# Tuning a minibinder against a nucleotidyltransferase domain

The target is a polymerase beta nucleotidyltransferase domain-containing protein from the TACK group.

Target sequence: MSEERYRYYTMSEEERKKVLDRLREILAKHGVELAIVFGSFTYAEEFRDIDIAVYSKKMTFQDLLRLGVDLELELGLPVDVAPLDQLPPRFRLNVLLRGIVLLEKPGLYECLYMQTQDELMQAETSTKRQRLTDTLRV

Starting binder, the first reference: PSEEFRERAREIIEPLYEILRETLQAIQERIDAGADPSDPVLQALYLEKYLIKKAIYALGQEIGEPDEVWEAMQ

The two are predicted to dock like this:
């Protein structure tokens, strides 16, 4: 069986800080209102790409695709841009709690965090009601 | 979910990793050939990458292995 390999990158902490600073500048120029870097770039010795969750009320999904391409071309590193508010809520919560916030319109992080917690609590409440209902029918 | 469901989901996920790798290679080849941000093929490849990763993660969630599946994509 042949072993297939992705291209991996390594960077010192100082080099990663410079990349984050550059990302912050570019994202701000595009009018991004909240940007969070997550994934292996933030914690692993090697990474395949830079994962960025972004939120902007005015950007379409196609705008996000173009932003991802533009960031990759400007940095010379693979970049994966995801719409933060479109992520599954447990995944979004993990990004909010463990990611590096690059930029934020005031109050937006807290708003999305509370919305995410509410979504997760509603899902939990509905599951508990269904289990109780099933139990009582017996 | 049942172990049978989880095994079937893993069988679906496996070829998605292969498609993801091929998509990443195609993106790199297009960039190396001089494509710019307005290139519609490059944008379509980015869409494909996004959808594949989303499908893999969604399947990982359904089988209770979202962190494991996420780490495999890293």
């Amino acid at each position: 069986m042949s072993e297939e390999r992705y291209r991996y990158y390594t960077m010192s902490e100082e080099e990663r800080k410079k990349v984050l600073d550059r990302l912050r500048e570019i994202l701000a120029k595009h009018g991004v209102e909240l940007a969070i870097v997550f994934g292996s770039f933030t914690y692993a010795e090697e990474f395949r790409d830079i994962d960025i969750a972004v939120y902007s009320k005015k950007m379409t999904f196609q705008d996000l695709l173009r932003l991802g391409v533009d960031l990759e071309l400007e940095l010379g590193l693979p970049v994966d841009v995801a719409p933060l508010d479109q992520l599954p809520p447990r995944f979004r919560l993990n990004v909010l709690l463990r990611g590096i916030v690059l930029l934020e319109k005031p109050g937006l992080y807290e708003c999305l965090y509370m919305q995410t917690q509410d979504e997760l609590m509603q899902a939990e409440t509905s599951t508990k009601r269904q289990r109780l209902t099933d139990t009582l029918r017996v | 979910p049942s172990e049978e469901f989880r095994e079937r989901a893993r069988e679906i996920i496996e070829p998605l990793y292969e498609i993801l790798r091929e998509t990443l290679q195609a993106i790199q080849e297009r960039i190396d050939a001089g494509a710019d941000p307005s290139d519609p093929v490059l944008q379509a490849l980015y869409l494909e990458k996004y959808l594949i990763k989303k499908a893999i993660y969604a399947l990982g969630q359904e089988i209770g292995e979202p962190d494991e599946v996420w780490e495999a994509m890293q």

Every structure here, and every verdict on whether binding rises, falls or holds, comes from computation rather than measurement.

## Helix 2 and its neighbourhood

Does L24N+Y50H make this binder a better binder?

Result: No, it is predicted to be a worse one. In the reference, the binder's Leu24 (helix 1) rests against target Tyr6, and its Tyr50 (helix 2) against target Phe61 and Pro83. The mutant cannot be placed reliably. Both mutations reduce nonpolar surface, and either could be responsible.

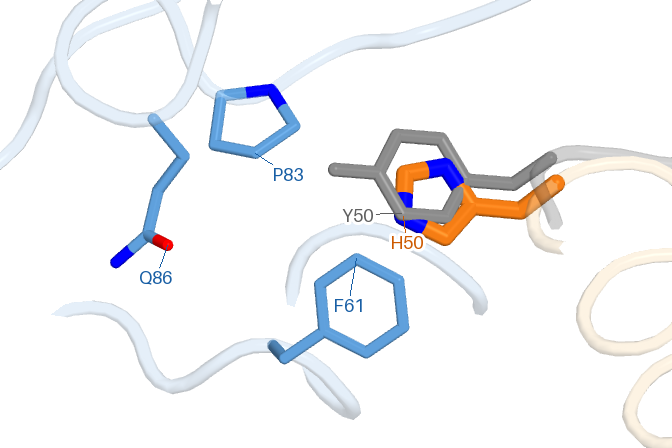
Y50H overlaid on the reference pose near target Phe61, Pro83 and Gln86, with the old side chain gray, the new one orange and target residues blue. In every panel, a dashed line is a polar contact in that particular model; a bond that most other predictions lack is treated as absent in the text.

Does Y46L make this binder stickier to the target?

Result: No, less sticky in the model. Tyr46, on binder helix 2, lies against target Gly68 and Val69 and hydrogen-bonds to Glu72. Leucine is still bulky but cannot make that bond, which may be why no dependable pose emerges.

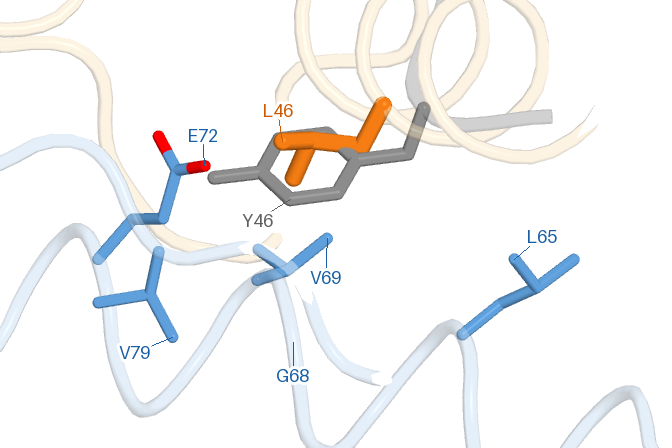
Y46L beside target Leu65, Gly68, Val69, Glu72 and Val79.

What does K53M+Y57R do to affinity for the target?

Result: It reduces predicted affinity. On binder helix 2, Lys53 forms salt bridges with target Asp49, Asp51 and Asp80, while Tyr57 covers target Pro88 and Phe91. The mutant's placement is uncertain. It removes a charge from an acidic site and brings one to a nonpolar site, and both changes could hurt.

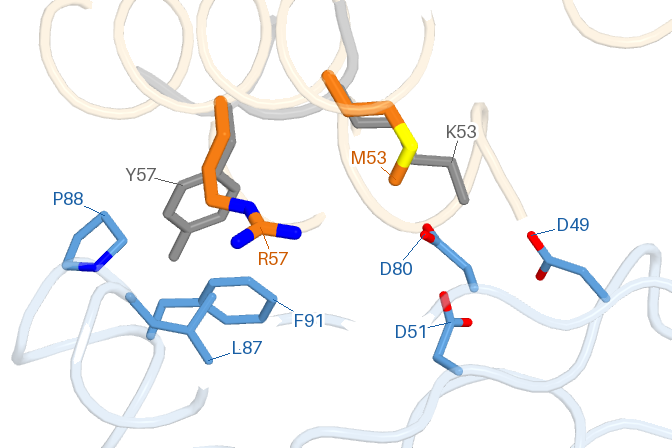
K53M+Y57R overlaid on the reference pose, with target Asp49, Asp51, Asp80, Leu87, Pro88 and Phe91.

## The outer helices and the loop

What consequence does L24W have for binding?

Result: Little; computed binding is about unchanged. The tryptophan keeps leucine's contact with target Tyr6 and extends to Arg48 and Asp49, and the backbone of binder Arg21 gains a hydrogen bond to that tyrosine. There seems to be room for a larger hydrophobe, but no reward.

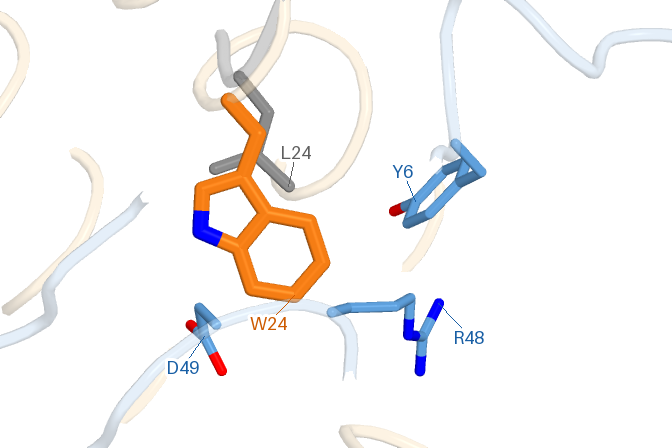
L24W with target Tyr6, Arg48 and Asp49.

Is M73Y deleterious to binding?

Result: No, it is predicted to be neutral. This residue of binder helix 3 hydrogen-bonds to target Arg48 through its backbone, which tyrosine does equally well. Binder Glu71 and Gln74 lose hydrogen bonds nearby, at no evident cost.

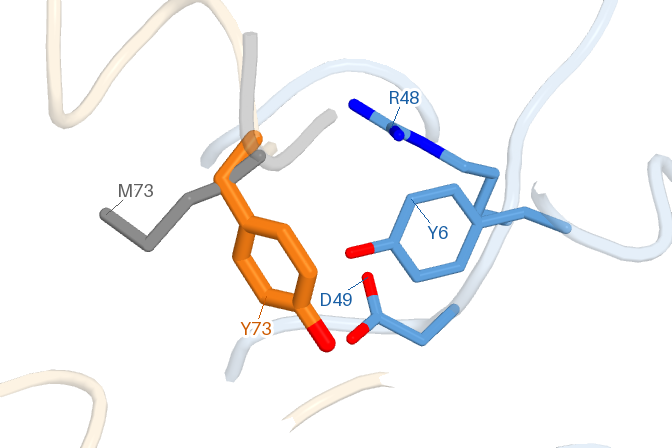
M73Y near target Tyr6, Arg48 and Asp49.

Does Q28H improve the binder?

Result: No, the prediction is a worse binder. Gln28, on binder helix 1, has no consistent contact with the target, yet the histidine mutant lacks a reliable pose. The contacts do not explain this.

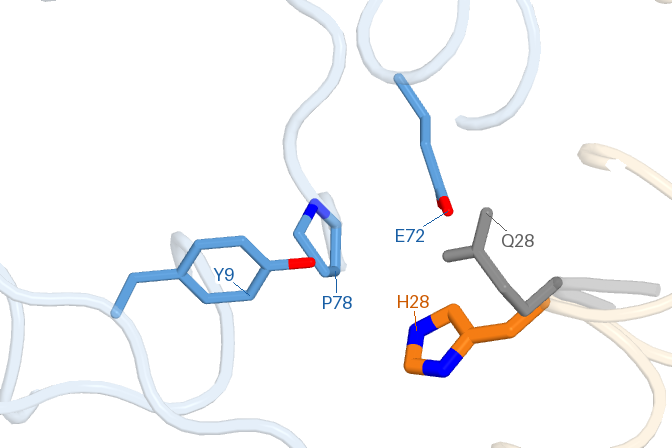
Q28H near target Tyr9, Glu72 and Pro78.

Does R21Q+P37I make the binder stickier?

Result: No, it is expected to be less sticky. The binder's Arg21 (helix 1) leans on target Tyr6, and its loop residue Pro37 sits against target Val69, Asp70 and Leu73. With no trustworthy pose for the mutant, neither mutation can be singled out.

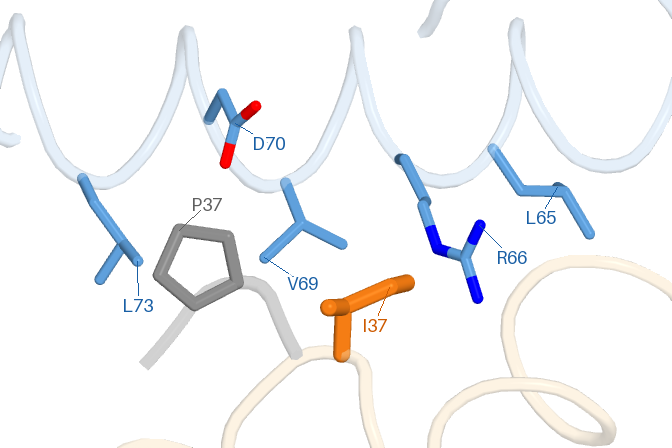
P37I with target Leu65, Arg66, Val69, Asp70 and Leu73.

What does P37R+Q61E do to affinity?

Result: It raises predicted affinity, and this mutant becomes the reference. Binder Arg37 gives up proline's contacts with target Val69 and Leu73 but forms a salt bridge with Asp70. On binder helix 2, Gln61 only grazed target Pro88 and Arg90; Glu61 settles against both and hydrogen-bonds to the Arg90 backbone. Binder Tyr46 also gains a hydrogen bond to the backbone of target Val79. Each new charge lies near an opposite one, so either may help.

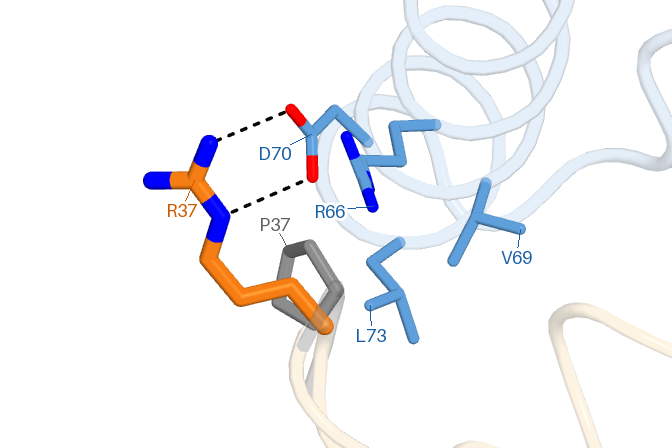
P37R with target Arg66, Val69, Asp70 and Leu73.

## The central helix and the C-terminal end

What consequence does Y46R have for binding?

Result: Modelled binding becomes much weaker. Binder Tyr46 fits against target Gly68, Val69 and Glu72, hydrogen-bonding to Glu72 and the Val79 backbone. Arginine could in principle pair with the glutamate, but no convincing pose appears. A long, charged side chain may be hard to accommodate here.

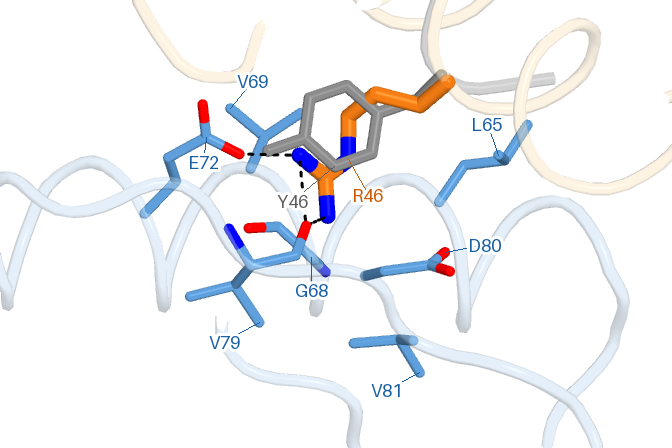
Y46R among target Leu65, Gly68, Val69, Glu72, Val79, Asp80 and Val81.

Is Q74D deleterious to binding?

Result: Yes, deleterious in the prediction. The binder's last residue, Gln74, nestles against target Gly39, Ser40 and Tyr43, with hydrogen bonds to the backbone there. Aspartate loses those bonds and, although it gains one to Tyr43, brings negative charge close to target Asp49 and Asp51. Repulsion probably contributes.

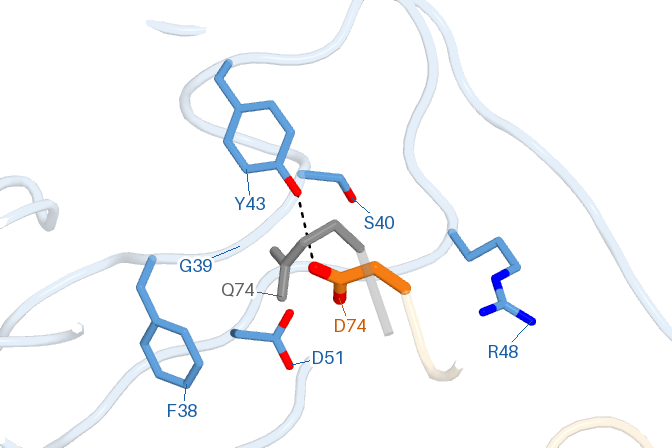
Q74D with target Phe38, Gly39, Ser40, Tyr43, Arg48 and Asp51.

Does Y46A make this a better binder?

Result: Yes, a far better one by prediction, and it becomes the reference. Alanine gives up the tyrosine's hydrogen bonds and merely brushes target Leu65 and Val69. The gains appear along binder helix 1: Glu18 hydrogen-bonds to target Tyr6, Leu24 reaches target Asp49, and Ile27 meets target Pro78.

Removing bulk may let the whole binder seat more favorably. On that reading, tyrosine partly offsets its size with hydrogen bonds, whereas leucine and arginine take up room without comparable compensation.

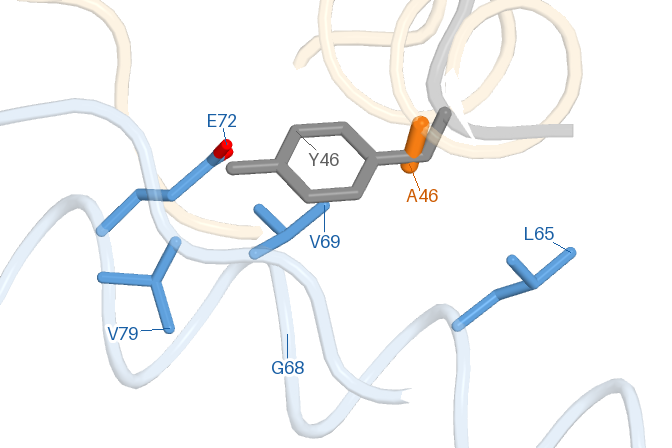
Y46A with target Leu65, Gly68, Val69, Glu72 and Val79.

Does Y50H+P66V make the binder stickier?

Result: Yes, stickier in the model, and both mutations join the reference. Binder His50 keeps tyrosine's contacts with target Phe61 and Ala82, loses Pro83, and adds a hydrogen bond to Asp80. That aspartate also trades its salt bridge with binder Lys53 for one with Lys49. On binder helix 3, Val66 touches target Phe91 as well as Arg90, which proline already reached.

The credit cannot be divided. Histidine is tolerated here, which casts suspicion on L24N in the first mutant, though the background has since changed.

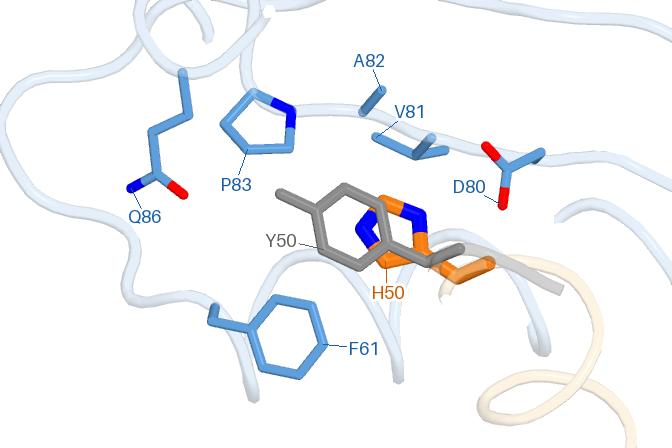
Y50H with target Phe61, Asp80, Val81, Ala82, Pro83 and Gln86.

## Helix 1 and the aromatic and acidic patches

What does L24K do to affinity?

Result: It lowers computed affinity. Binder Leu24 now lies against target Arg48, Asp49 and Pro78. Lysine exchanges that packing for salt bridges with Asp49 and Asp80. Meanwhile binder Glu18 loses target Tyr6, and binder Arg21 moves near the like-charged target Arg5. The new ion pairs apparently cannot repay the disturbance to helix 1.

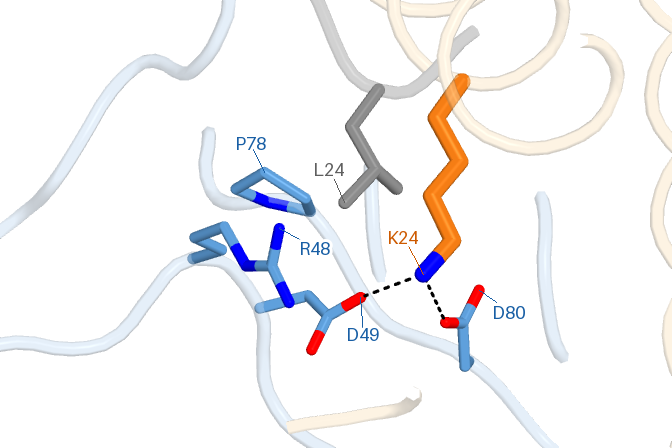
L24K with target Arg48, Asp49, Pro78 and Asp80.

What consequence does S38D+W70E have for binding?

Result: Predicted binding stays about the same, so the reference stands. In the binder's loop, Asp38 forms a salt bridge with target Arg66, where serine had no lasting contact. On binder helix 3, Trp70 spreads over target Phe38, Phe91, Asn94, Val95 and Arg98. Glu70 still touches Phe91, hydrogen-bonds to Asn94 and pairs with Arg98. Polar gains may balance lost packing, or both mutations may be neutral.

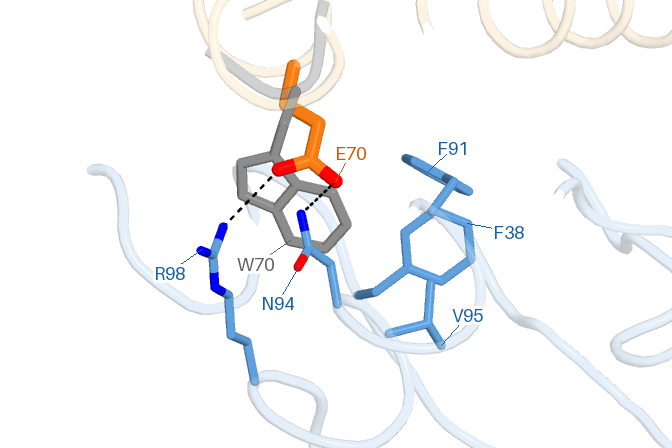
W70E with target Phe38, Phe91, Asn94, Val95 and Arg98.

Is L24K+D36E deleterious to binding?

Result: Yes, it is predicted to be. Binder loop position 36 only skims target Leu73, whether it is aspartate or glutamate. Binder Lys24 again swaps packing for salt bridges with target Asp49 and Asp80, and Glu18 again leaves target Tyr6. Since L24K also does harm alone, it is the likely cause.

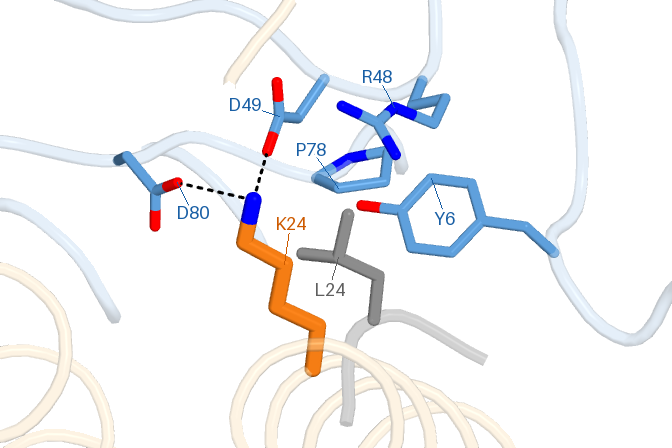
L24K with target Tyr6, Arg48, Asp49, Pro78 and Asp80.

Does R21Y+Y57G make this a better binder?

Result: No, a far worse one in the model. Binder Tyr21 preserves arginine's contacts with target Tyr6 and Arg48. Binder Gly57, however, abandons target Leu87, Pro88 and Phe91, and glycine also tends to loosen helices. Y57G is the likelier culprit, although it is not tested alone.

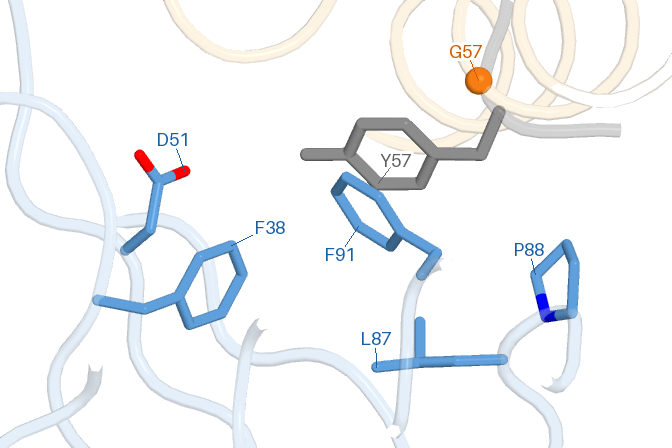
Y57G with target Phe38, Asp51, Leu87, Pro88 and Phe91.

Does R21F+K53E make the binder stickier?

Result: No, it is expected to be much less sticky. Binder Phe21 keeps target Tyr6 but loses Arg48. Binder Glu53 forfeits lysine's salt bridges with target Asp49 and Asp51 and sets a negative charge beside Asp80. The charge reversal is the more obvious explanation, but helix 1 also loses hydrogen bonds, so R21F may share the blame.

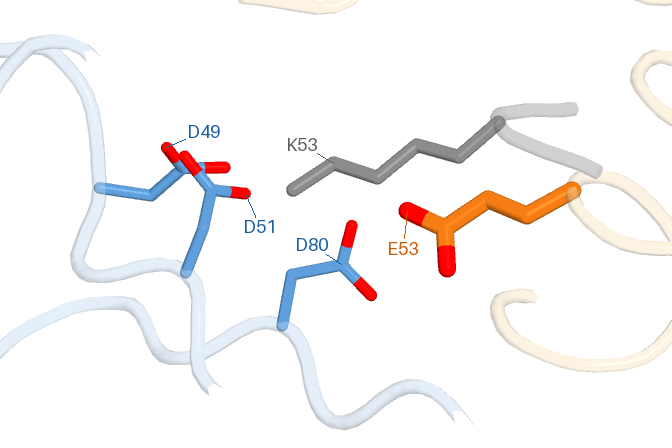
K53E with target Asp49, Asp51 and Asp80.

What does L24G+E71A do to affinity?

Result: It sharply reduces predicted affinity. Binder Glu71, on helix 3, had only a faint contact with target Arg98, which alanine drops. Binder Gly24 loses leucine's packing against target Arg48, Asp49 and Pro78, and Glu18 and Arg21 lose contacts too. The missing leucine probably matters more, in keeping with the other mutants at position 24.

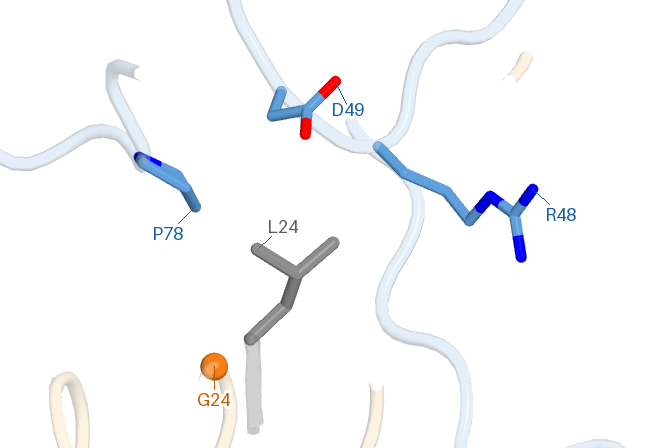
L24G with target Arg48, Asp49 and Pro78.

## What the target asks of a binder

The best design carries P37R+Y46A+Y50H+Q61E+P66V. It is predicted to bind far better than the starting binder, and its interface is modelled with confidence.

Final sequence: PSEEFRERAREIIEPLYEILRETLQAIQERIDAGADRSDPVLQALALEKHLIKKAIYALGEEIGEVDEVWEAMQ

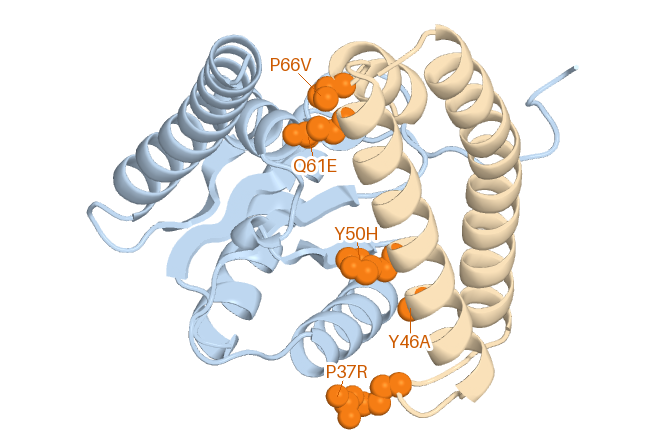
The final complex, with the target pale blue, the binder pale orange and side chains that differ from the start as orange spheres.

The predictions favor a small side chain at binder position 46, facing target Leu65 and Val69. Alanine there gives the largest computed gain, while leucine and arginine fare worse than tyrosine.

They also favor a sizeable hydrophobe at binder position 24, against target Arg48, Asp49 and Pro78, and probably an aromatic ring at position 57, over target Leu87, Pro88 and Phe91. Mutants with glycine or positive charge at either position fare poorly.

The acidic patch of target Asp49, Asp51 and Asp80 appears best met by binder Lys49, Lys53 and His50. Around the edges, the predictions favor binder Arg37 by target Asp70, and binder Glu61 and Val66 by target Arg90 and Phe91, though these and His50 are introduced only in pairs. Binder positions 70 and 73 look more forgiving.

Above all, the predictions argue against bulk at binder position 46, negative charge at positions 53 and 74, and trading the packing of Leu24 for salt bridges.